A lysine projects from a loop on the target, a thioredoxin-dependent peroxiredoxin, with short helices and strands around it. The binder facing this site is a nanobody of 124 residues. All structures and binding outcomes here are computed predictions, not measurements.

Target sequence: MTLVEGQKAPDFSLVNDKGEQVQLADFRGKYVILYFYPKDMTPGCTTEACDFRDKHDDFSQLNAVVLGVSPDDAQKHTKFIDKHGLPFSLLVDEDHAVAEAYGVWVLKKMYGREYMGIERSTFLIDTEGKLVKVWRKVRVKNHIEEVYAFLAKQEEQ

Starting binder: QVQLVESGGGLVQAGGSLRLSCAASRRISSNYDVAWFRQAPGKEREFVAKITGRRGIPTYGDSVKGRFTISRDNAEYLVYLQMDSLKPEDTAVYYCAAGSFDKPLLRPEFYDYWGQGTQVTVSS

The predicted pose of the binder on its target:
Amino acid sequence: MTLVEGQKAPDFSLVNDKGEQVQLADFRGKYVILYFYPKDMTPGCTTEACDFRDKHDDFSQLNAVVLGVSPDDAQKHTKFIDKHGLPFSLLVDEDHAVAEAYGVWVLKKMYGREYMGIERSTFLIDTEGKLVKVWRKVRVKNHIEEVYAFLAKQEEQ
Amino acid sequence: QVQLVESGGGLVQAGGSLRLSCAASRRISSNYDVAWFRQAPGKEREFVAKITGRRGIPTYGDSVKGRFTISRDNAEYLVYLQMDSLKPEDTAVYYCAAGSFDKPLLRPEFYDYWGQGTQVTVSS
């Protein structure tokens, strides 16, 4: 079902690009910017990752960790990170189970064909593991600035 | 490259206070968090407290929340653990550790640098 702000974010345990097991609960005490994207190395996904990279220092100043999730395996994630100098982890959701838990494994239509895929999305999770903002059907342009502006306002309160 | 040295351990009566210090041999990147872990005989290393490198935001383990305070002095590259209302159950070797902000730092295996530890003994 659709996740809403105020709910506990669904837990997960996923392997990252380095083969390390990463759990959402491991980040208690920090904000988590959890974003879902369809596929490594594609133009939109590359722009999004690079935008997060370019804002990474500003996010860390706001006590926020960035985690990216896609169905790509750890080897593909490593290549993507290395090629673009990404300073954050990418998590392997090969069976899309976590995408399903977050409600972002959806029916898509491209070139007249329907298929299941990742809906580009971003979830802001607070220091206690609660969802505080959800962006669905994300358009990459200006998205990272919007996430930053929201988090910066959140920290002022 | 970075060496962490704990100090301030010792013997104290229950209900008393101690302040531990963690000194770094050089400035630690603001991308690193500093944490305290403790280990009692026969037990696994337990997360005590962590402070972020950039904004100094603390996180506490449940067993010490409200009694311990972590803080830091950036000018001297020091991190402190103020331990108040000490209990015999707080008896352990206390370790300072530093790890990259982006890692899952509630688990000890993700820390890059560790001190040698300082003994804290709380008598009844």
């Amino acid at each position: 079902m659709t996740l809403v702000e105020g709910q506990k974010a669904p837990d997960f345990s996923l392997v990252n690009d380095k083969g390390e097991q990463v759990q959402l609960a491991d980040f208690r005490g920090k904000y988590v910017i959890l974003y879902f994207y369809p596929k490594d190395m594609t133009p939109g996904c590359t722009t999004e990752a690079c935008d997060f990279r370019d804002k990474h220092d500003d996010f860390s100043q706001l006590n926020a960790v960035v985690l990216g999730v896609s169905p790509d395996d750890a080897q593909k994630h490593t290549k993507f990170i290395d090629k673009h100098g990404l300073p954050f982890s990418l998590l392997v959701d090969e069976d899309h189970a976590v995408a399903e838990a977050y409600g972002v494994w959806v029916l898509k239509k491209m070139y007249g064909r329907e298929y299941m895929g990742i809906e580009r999305s971003t979830f802001l999770i607070d220091t206690e593991g609660k969802l505080v903002k959800v962006w669905r059907k994300v358009r990459v342009k200006n998205h990272i600035e919007e996430v930053y502006a929201f988090l910066a306002k959140q920290e002022e309160q | 490259q970075v060496q962490l040295v704990e100090s301030g351990g010792g013997l104290v009566q229950a209900g008393g206070s101690l302040r531990l210090s963690c000194a770094a041999s050089r400035r630690i990147s603001s991308n690193y968090d500093v944490a305290w872990f403790r280990q009692a005989p026969g037990k696994e290393r337990e997360f005590v407290a962590k402070i972020t490198g950039r904004r100094g935001i603390p996180t506490y383990g449940d067993s010490v929340k409200g009694r311990f305070t972590i803080s830091r002095d950036n000018a001297e590259y020091l991190v402190y653990l103020q331990m108040d209302s000490l209990k015999p159950e707080d008896t352990a070797v206390y370790y300072c550790a530093a790890g990259s902000f982006d890692k899952p730092l509630l688990r000890p295996e993700f820390y890059d640098y560790w001190g040698q530890g300082t003994q804290v003994t709380v008598s009844s």

Numbering runs sequentially along each chain, not by an antibody scheme. At the start, the binder's D33 in CDR1 forms a salt bridge with that lysine, the target's K30. CDR2 lies by the target's S60, Q61 and N63, while CDR3 stretches from the target's H56 to its E20. Every change is made in the binder, on the current lead, which is the best design so far.

## Variant 1: F101->S

Does F101->S in CDR3 reduce affinity for the target?

Prediction: Yes, affinity seems to decrease. The binder's F101 rests against the target's K30, S60, N63, A64 and V65, and its backbone hydrogen-bonds to K30. Serine only grazes K30 and V65, probably because it is too small to fill the space the ring occupies. The starting design remains the current lead.

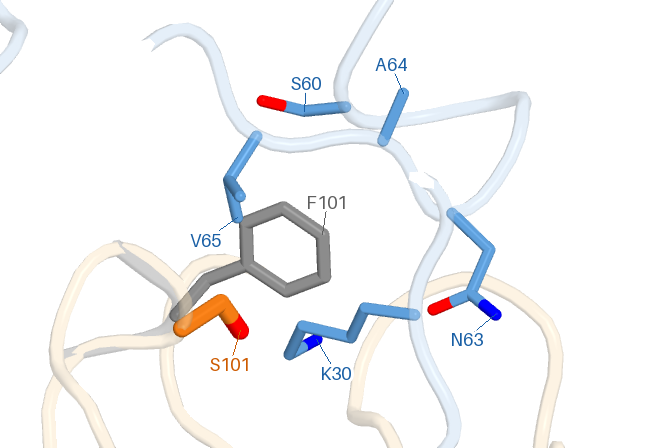
F101->S beside the target's K30, S60, N63, A64 and V65, with the old side chain gray, the new one orange and target residues blue. Dashes in these pictures mark polar contacts in a single prediction; the text follows the consensus of the predictions, so the two can differ.

## Variant 2: G53->L and D102->Q

Do G53->L in CDR2 and D102->Q in CDR3 make a better or a worse binder?

Prediction: A better binder. D102 hydrogen-bonds to the target's H56. The longer, neutral glutamine keeps that bond, adds one to S60 and lies against H56 and V65. Binder position 53 makes no lasting contact with either residue in place. Glutamine is the likelier contributor, though the changes are not tested apart. Both enter the current lead.

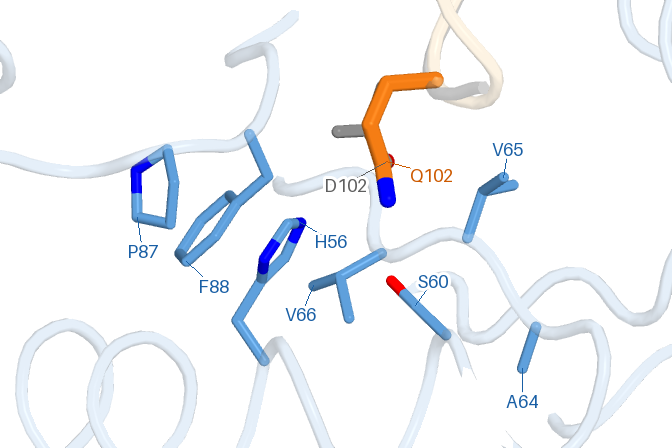
D102->Q near the target's H56, S60 and V65.

## Variant 3: P104->K

Which direction does binding move with P104->K in CDR3?

Prediction: Sharply downward. The binder's P104 nestles against the target's D26 and F27, whereas the lysine variant cannot be placed reliably on the target. Proline offers a compact nonpolar ring and restrains the backbone, and a long, charged lysine plausibly loses both advantages. Proline stays.

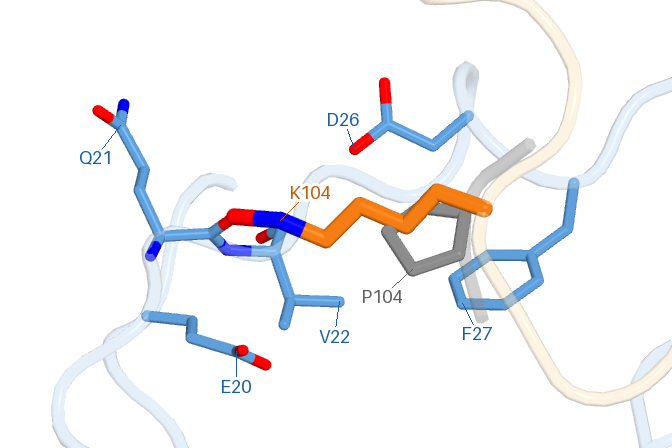
P104->K near the target's V22, D26 and F27.

## Variant 4: R55->E and T59->S

Would a variant with R55->E and T59->S, both in CDR2, bind less well than the current lead?

Prediction: Yes, far less well. R55 forms a salt bridge with the target's E155, lies along Q61 and hydrogen-bonds to its backbone. T59 touches the target's G29. The variant's position is uncertain. Glutamate could repel E155, though the loss of threonine's methyl group may also matter. Neither change is kept.

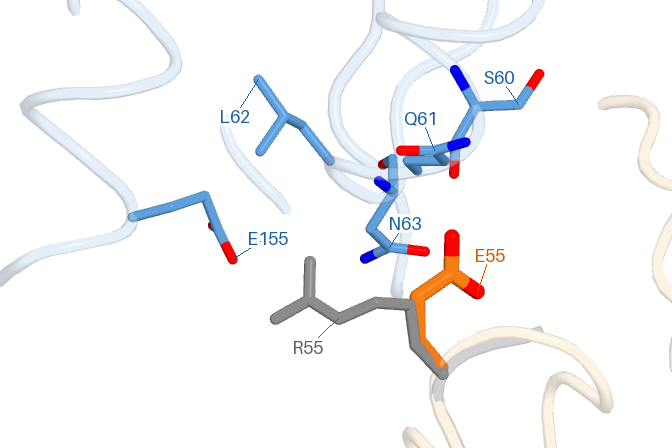
R55->E near the target's Q61 and E155, with the variant laid onto the earlier design's pose.

## Variant 5: I57->T and K103->Y

Is binding gained or reduced with I57->T in CDR2 and K103->Y in CDR3?

Prediction: Greatly reduced. In the current lead, I57 leans on the target's N63 and K103 forms a salt bridge with its E20. No dependable arrangement emerges for the variant. Tyrosine cannot supply lysine's positive charge, which may explain the drop, but threonine's share is unknown. Both changes are dropped.

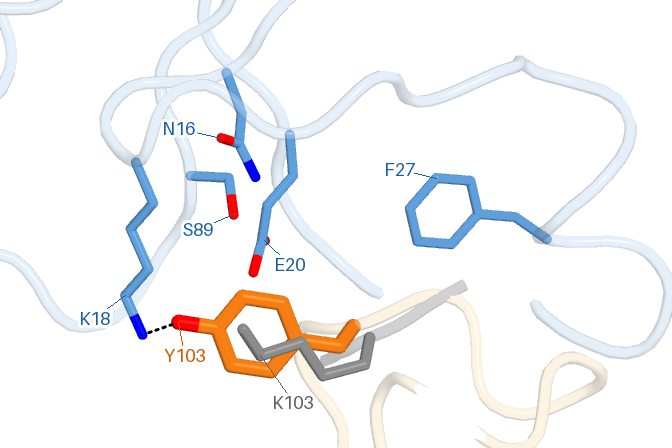
K103->Y near the target's K18, E20 and F27.

## Variant 6: Q102->R and L105->I

Do Q102->R and L105->I in CDR3 lower affinity?

Prediction: Yes, affinity seems to fall steeply. Q102 hydrogen-bonds to the target's H56 and S60, while L105 only brushes D26 and K30. The variant has no clear binding mode. Arginine may be too long for glutamine's niche, or isoleucine's branching near the backbone may disturb the loop. The current lead stands.

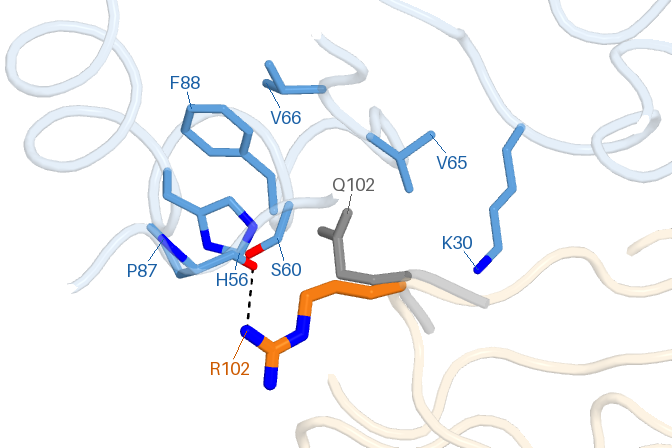
Q102->R near the target's H56, S60 and V65.

## Variant 7: P104->L

Does P104->L make this a better or a worse binder?

Prediction: A much worse binder. Proline's fit against the target's D26 and F27 gives way to an uncertain complex. Leucine is nonpolar too, so this result suggests that the position depends on proline's shape or rigidity, beyond its lack of charge. Proline is retained.

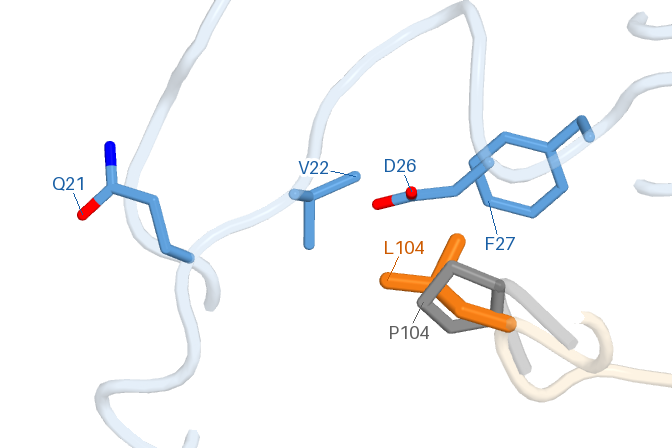
P104->L near the target's V22, D26 and F27.

## Variant 8: P104->Y and L105->I

Which way does binding move with P104->Y and L105->I?

Prediction: Far downward. These neighbors normally sit by the target's D26, with proline also meeting F27, but the variant finds no convincing placement. The result fits the earlier proline replacements, although isoleucine's effect cannot be separated. Neither change carries forward.

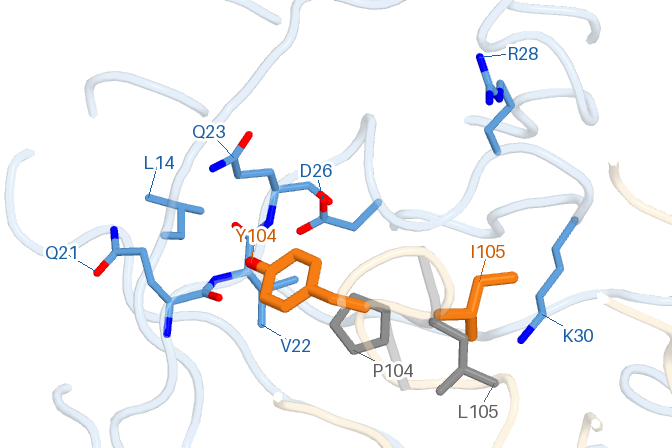
P104->Y and L105->I near the target's V22, D26 and K30, with the variant laid onto the earlier design's pose.

## Variant 9: I57->D and D112->E

Would a variant with I57->D in CDR2 and D112->E in CDR3 bind less well than the current lead?

Prediction: No, it would bind better. Aspartate touches the target's N63 just as isoleucine does, so binder position 57 evidently need not be hydrophobic. Position 112 has no persistent target contact before or after. The contacts do not explain the gain, and neither change can take sole credit. Both join the current lead.

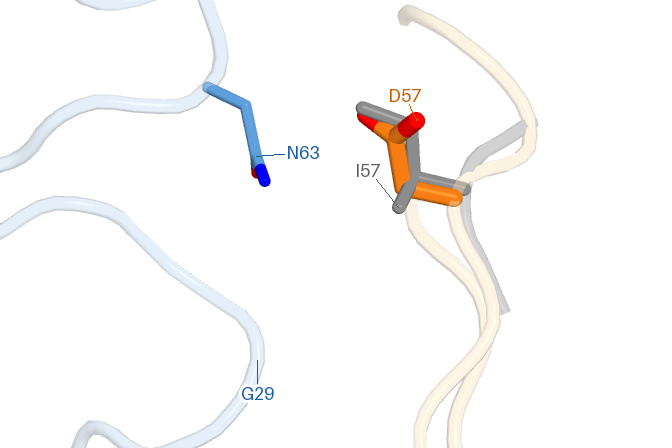
I57->D beside the target's G29 and N63.

## Variant 10: R55->Y and Q102->N

Is binding gained or reduced with R55->Y and Q102->N?

Prediction: Reduced by a wide margin. R55 engages the target's Q61 backbone and E155, and Q102 bonds to H56 and S60. How the variant would sit is unclear. Tyrosine cannot form the salt bridge, and asparagine, one carbon shorter than glutamine, may fall short of its partners. Both changes are discarded.

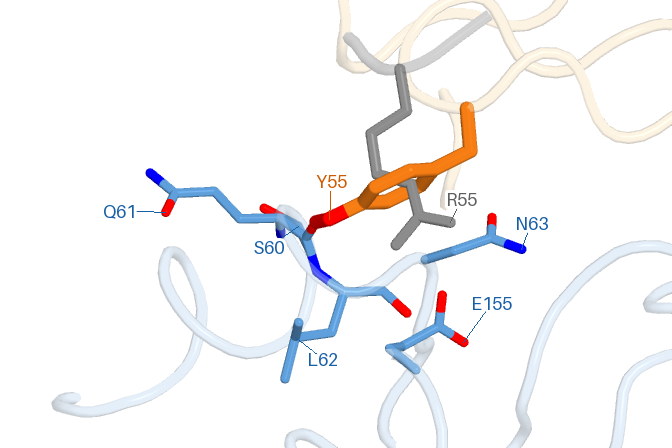
R55->Y near the target's Q61, L62 and E155.

## Variant 11: D33->V and P104->A

Do D33->V in CDR1 and P104->A in CDR3 weaken affinity?

Prediction: Yes, affinity seems to drop heavily. Valine removes the charge that pairs with the target's K30, and alanine removes the ring that meets D26 and F27. Either loss could explain why the variant has no reliable orientation. The current lead is unchanged.

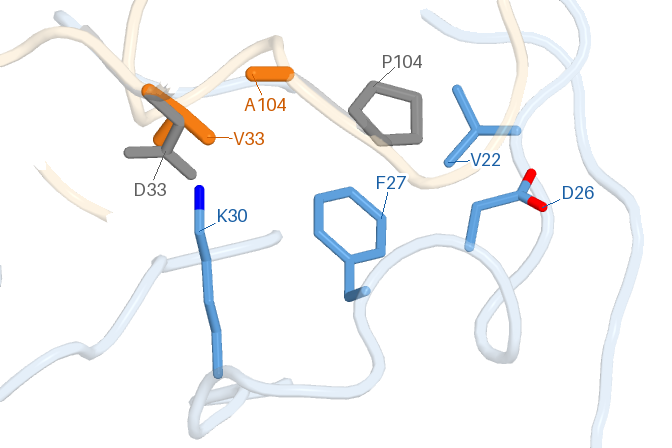
P104->A and D33->V near the target's D26, F27 and K30, with the variant laid onto the earlier design's pose.

## Variant 12: R55->E and L105->V

Do R55->E and L105->V give a better or a worse binder?

Prediction: A far worse binder. R55's salt bridge with the target's E155 and L105's light touch on D26 and K30 give way to an unresolved interface. Charge reversal at position 55 now accompanies a large loss with two different partner changes, which points toward it without isolating it. Neither change is adopted.

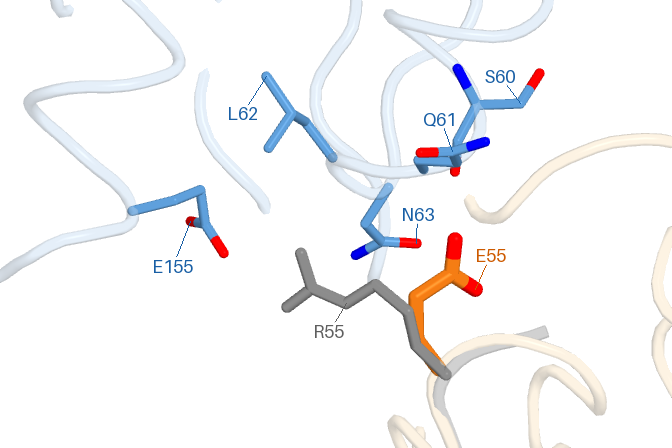
R55->E near the target's Q61, N63 and E155, with the variant laid onto the earlier design's pose.

## Variant 13: T52->S

Which direction does binding take with T52->S in CDR2?

Prediction: Steeply downward. T52 only skims the target's K30 and N63, and serine makes no consistent contact. Elsewhere, the backbone hydrogen bond between the binder's L106 and the target's D26 disappears. Threonine's methyl group may help position the binding loops, since its direct contacts seem too slight to explain the loss. Threonine stays.

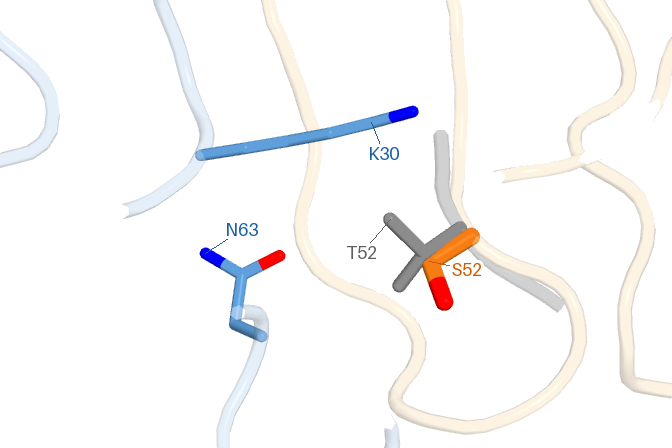
T52->S near the target's K30 and N63.

## Variant 14: D33->W and F101->S

Would a variant with D33->W and F101->S bind less well than the current lead?

Prediction: Yes, much less well. Both original residues engage the target's K30, one by charge and the other by its backbone and ring. The variant cannot be positioned with confidence. Serine alone is unfavorable in variant 1, and a bulky, uncharged tryptophan probably compounds the loss. Both changes are set aside.

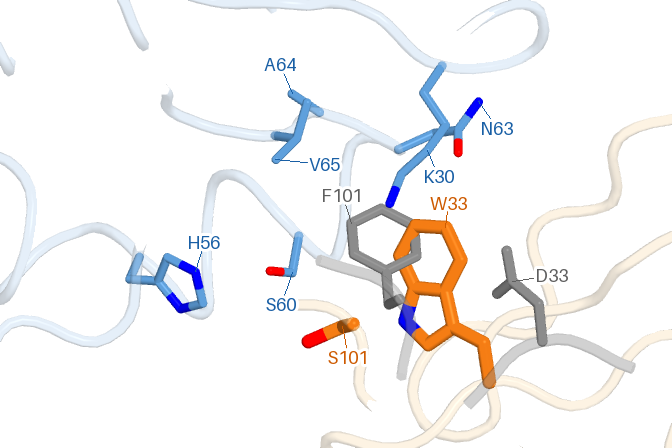
F101->S and D33->W near the target's K30, N63 and V65.

## Variant 15: R107->N

Is binding gained or reduced with R107->N in CDR3?

Prediction: Gained. R107 rests on the target's D26 and forms a salt bridge with it. Asparagine keeps the contact but gives up the bridge, so the contacts alone do not explain the improvement. An exposed salt bridge can be worth little, and a shorter side chain may settle more easily here. The change enters the current lead.

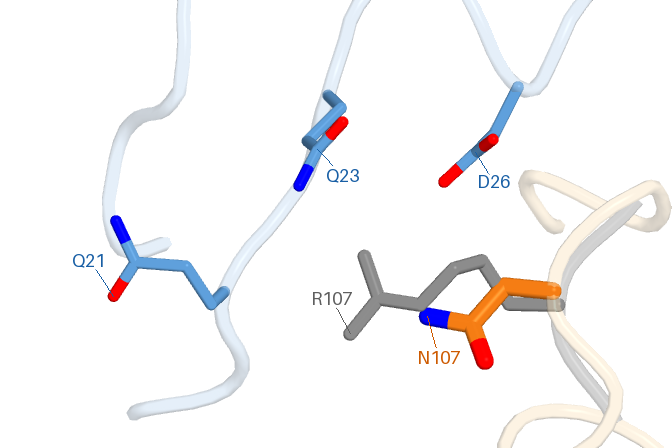
R107->N near the target's Q21, Q23 and D26.

## Variant 16: R55->K and T59->N

Do R55->K and T59->N reduce affinity?

Prediction: Yes, affinity seems to decrease. Lysine keeps the hydrogen bond to the target's Q61 backbone, but loses arginine's salt bridge with E155 and its close fit against Q61 and L62. Asparagine touches the target's G29 as threonine does. Positive charge alone appears insufficient at position 55, though the second change may contribute. Neither is kept.

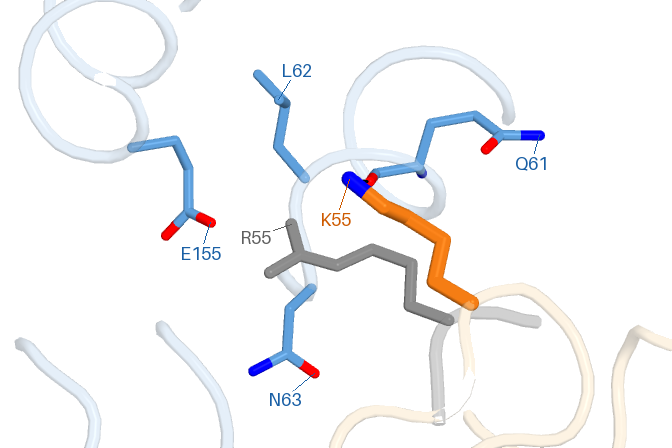
R55->K near the target's Q61, L62 and E155.

## The final design

The best design overall is variant 15, which carries G53->L, I57->D, D102->Q, R107->N and D112->E. It is predicted to bind far better than the starting design, and its modelled interface is confident.

Final binder: QVQLVESGGGLVQAGGSLRLSCAASRRISSNYDVAWFRQAPGKEREFVAKITLRRGDPTYGDSVKGRFTISRDNAEYLVYLQMDSLKPEDTAVYYCAAGSFQKPLLNPEFYEYWGQGTQVTVSS

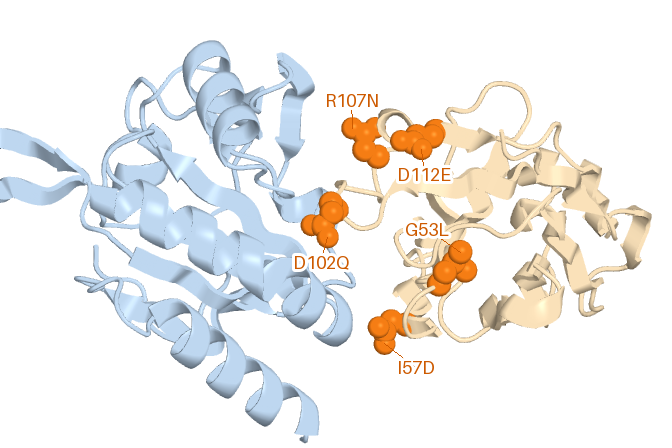
The whole final complex, with the target pale blue, the binder pale orange and side chains that differ from the start as orange spheres.

## What this target wants

The predictions favor a CDR3 with a large aromatic ring at 101 against the target's K30 and V65, a glutamine at 102 reaching H56 and S60, and a proline at 104 against V22, D26 and F27. The backbones of the binder's L105 and L106 hydrogen-bond to the target's D26, where a small, neutral asparagine at 107 is favored over arginine.

Around this core, the favored design pairs the binder's D33 with the target's K30, K103 with E20, and R55 with E155, although these residues are only ever changed alongside others. It also keeps threonine at 52 and accepts aspartate at 57.

The predictions argue against replacing P104, shrinking F101 or T52, and removing or reversing those three charges. They also caution against judging a residue by contacts alone, since a dispensable salt bridge and an important methyl group occur in the same binder.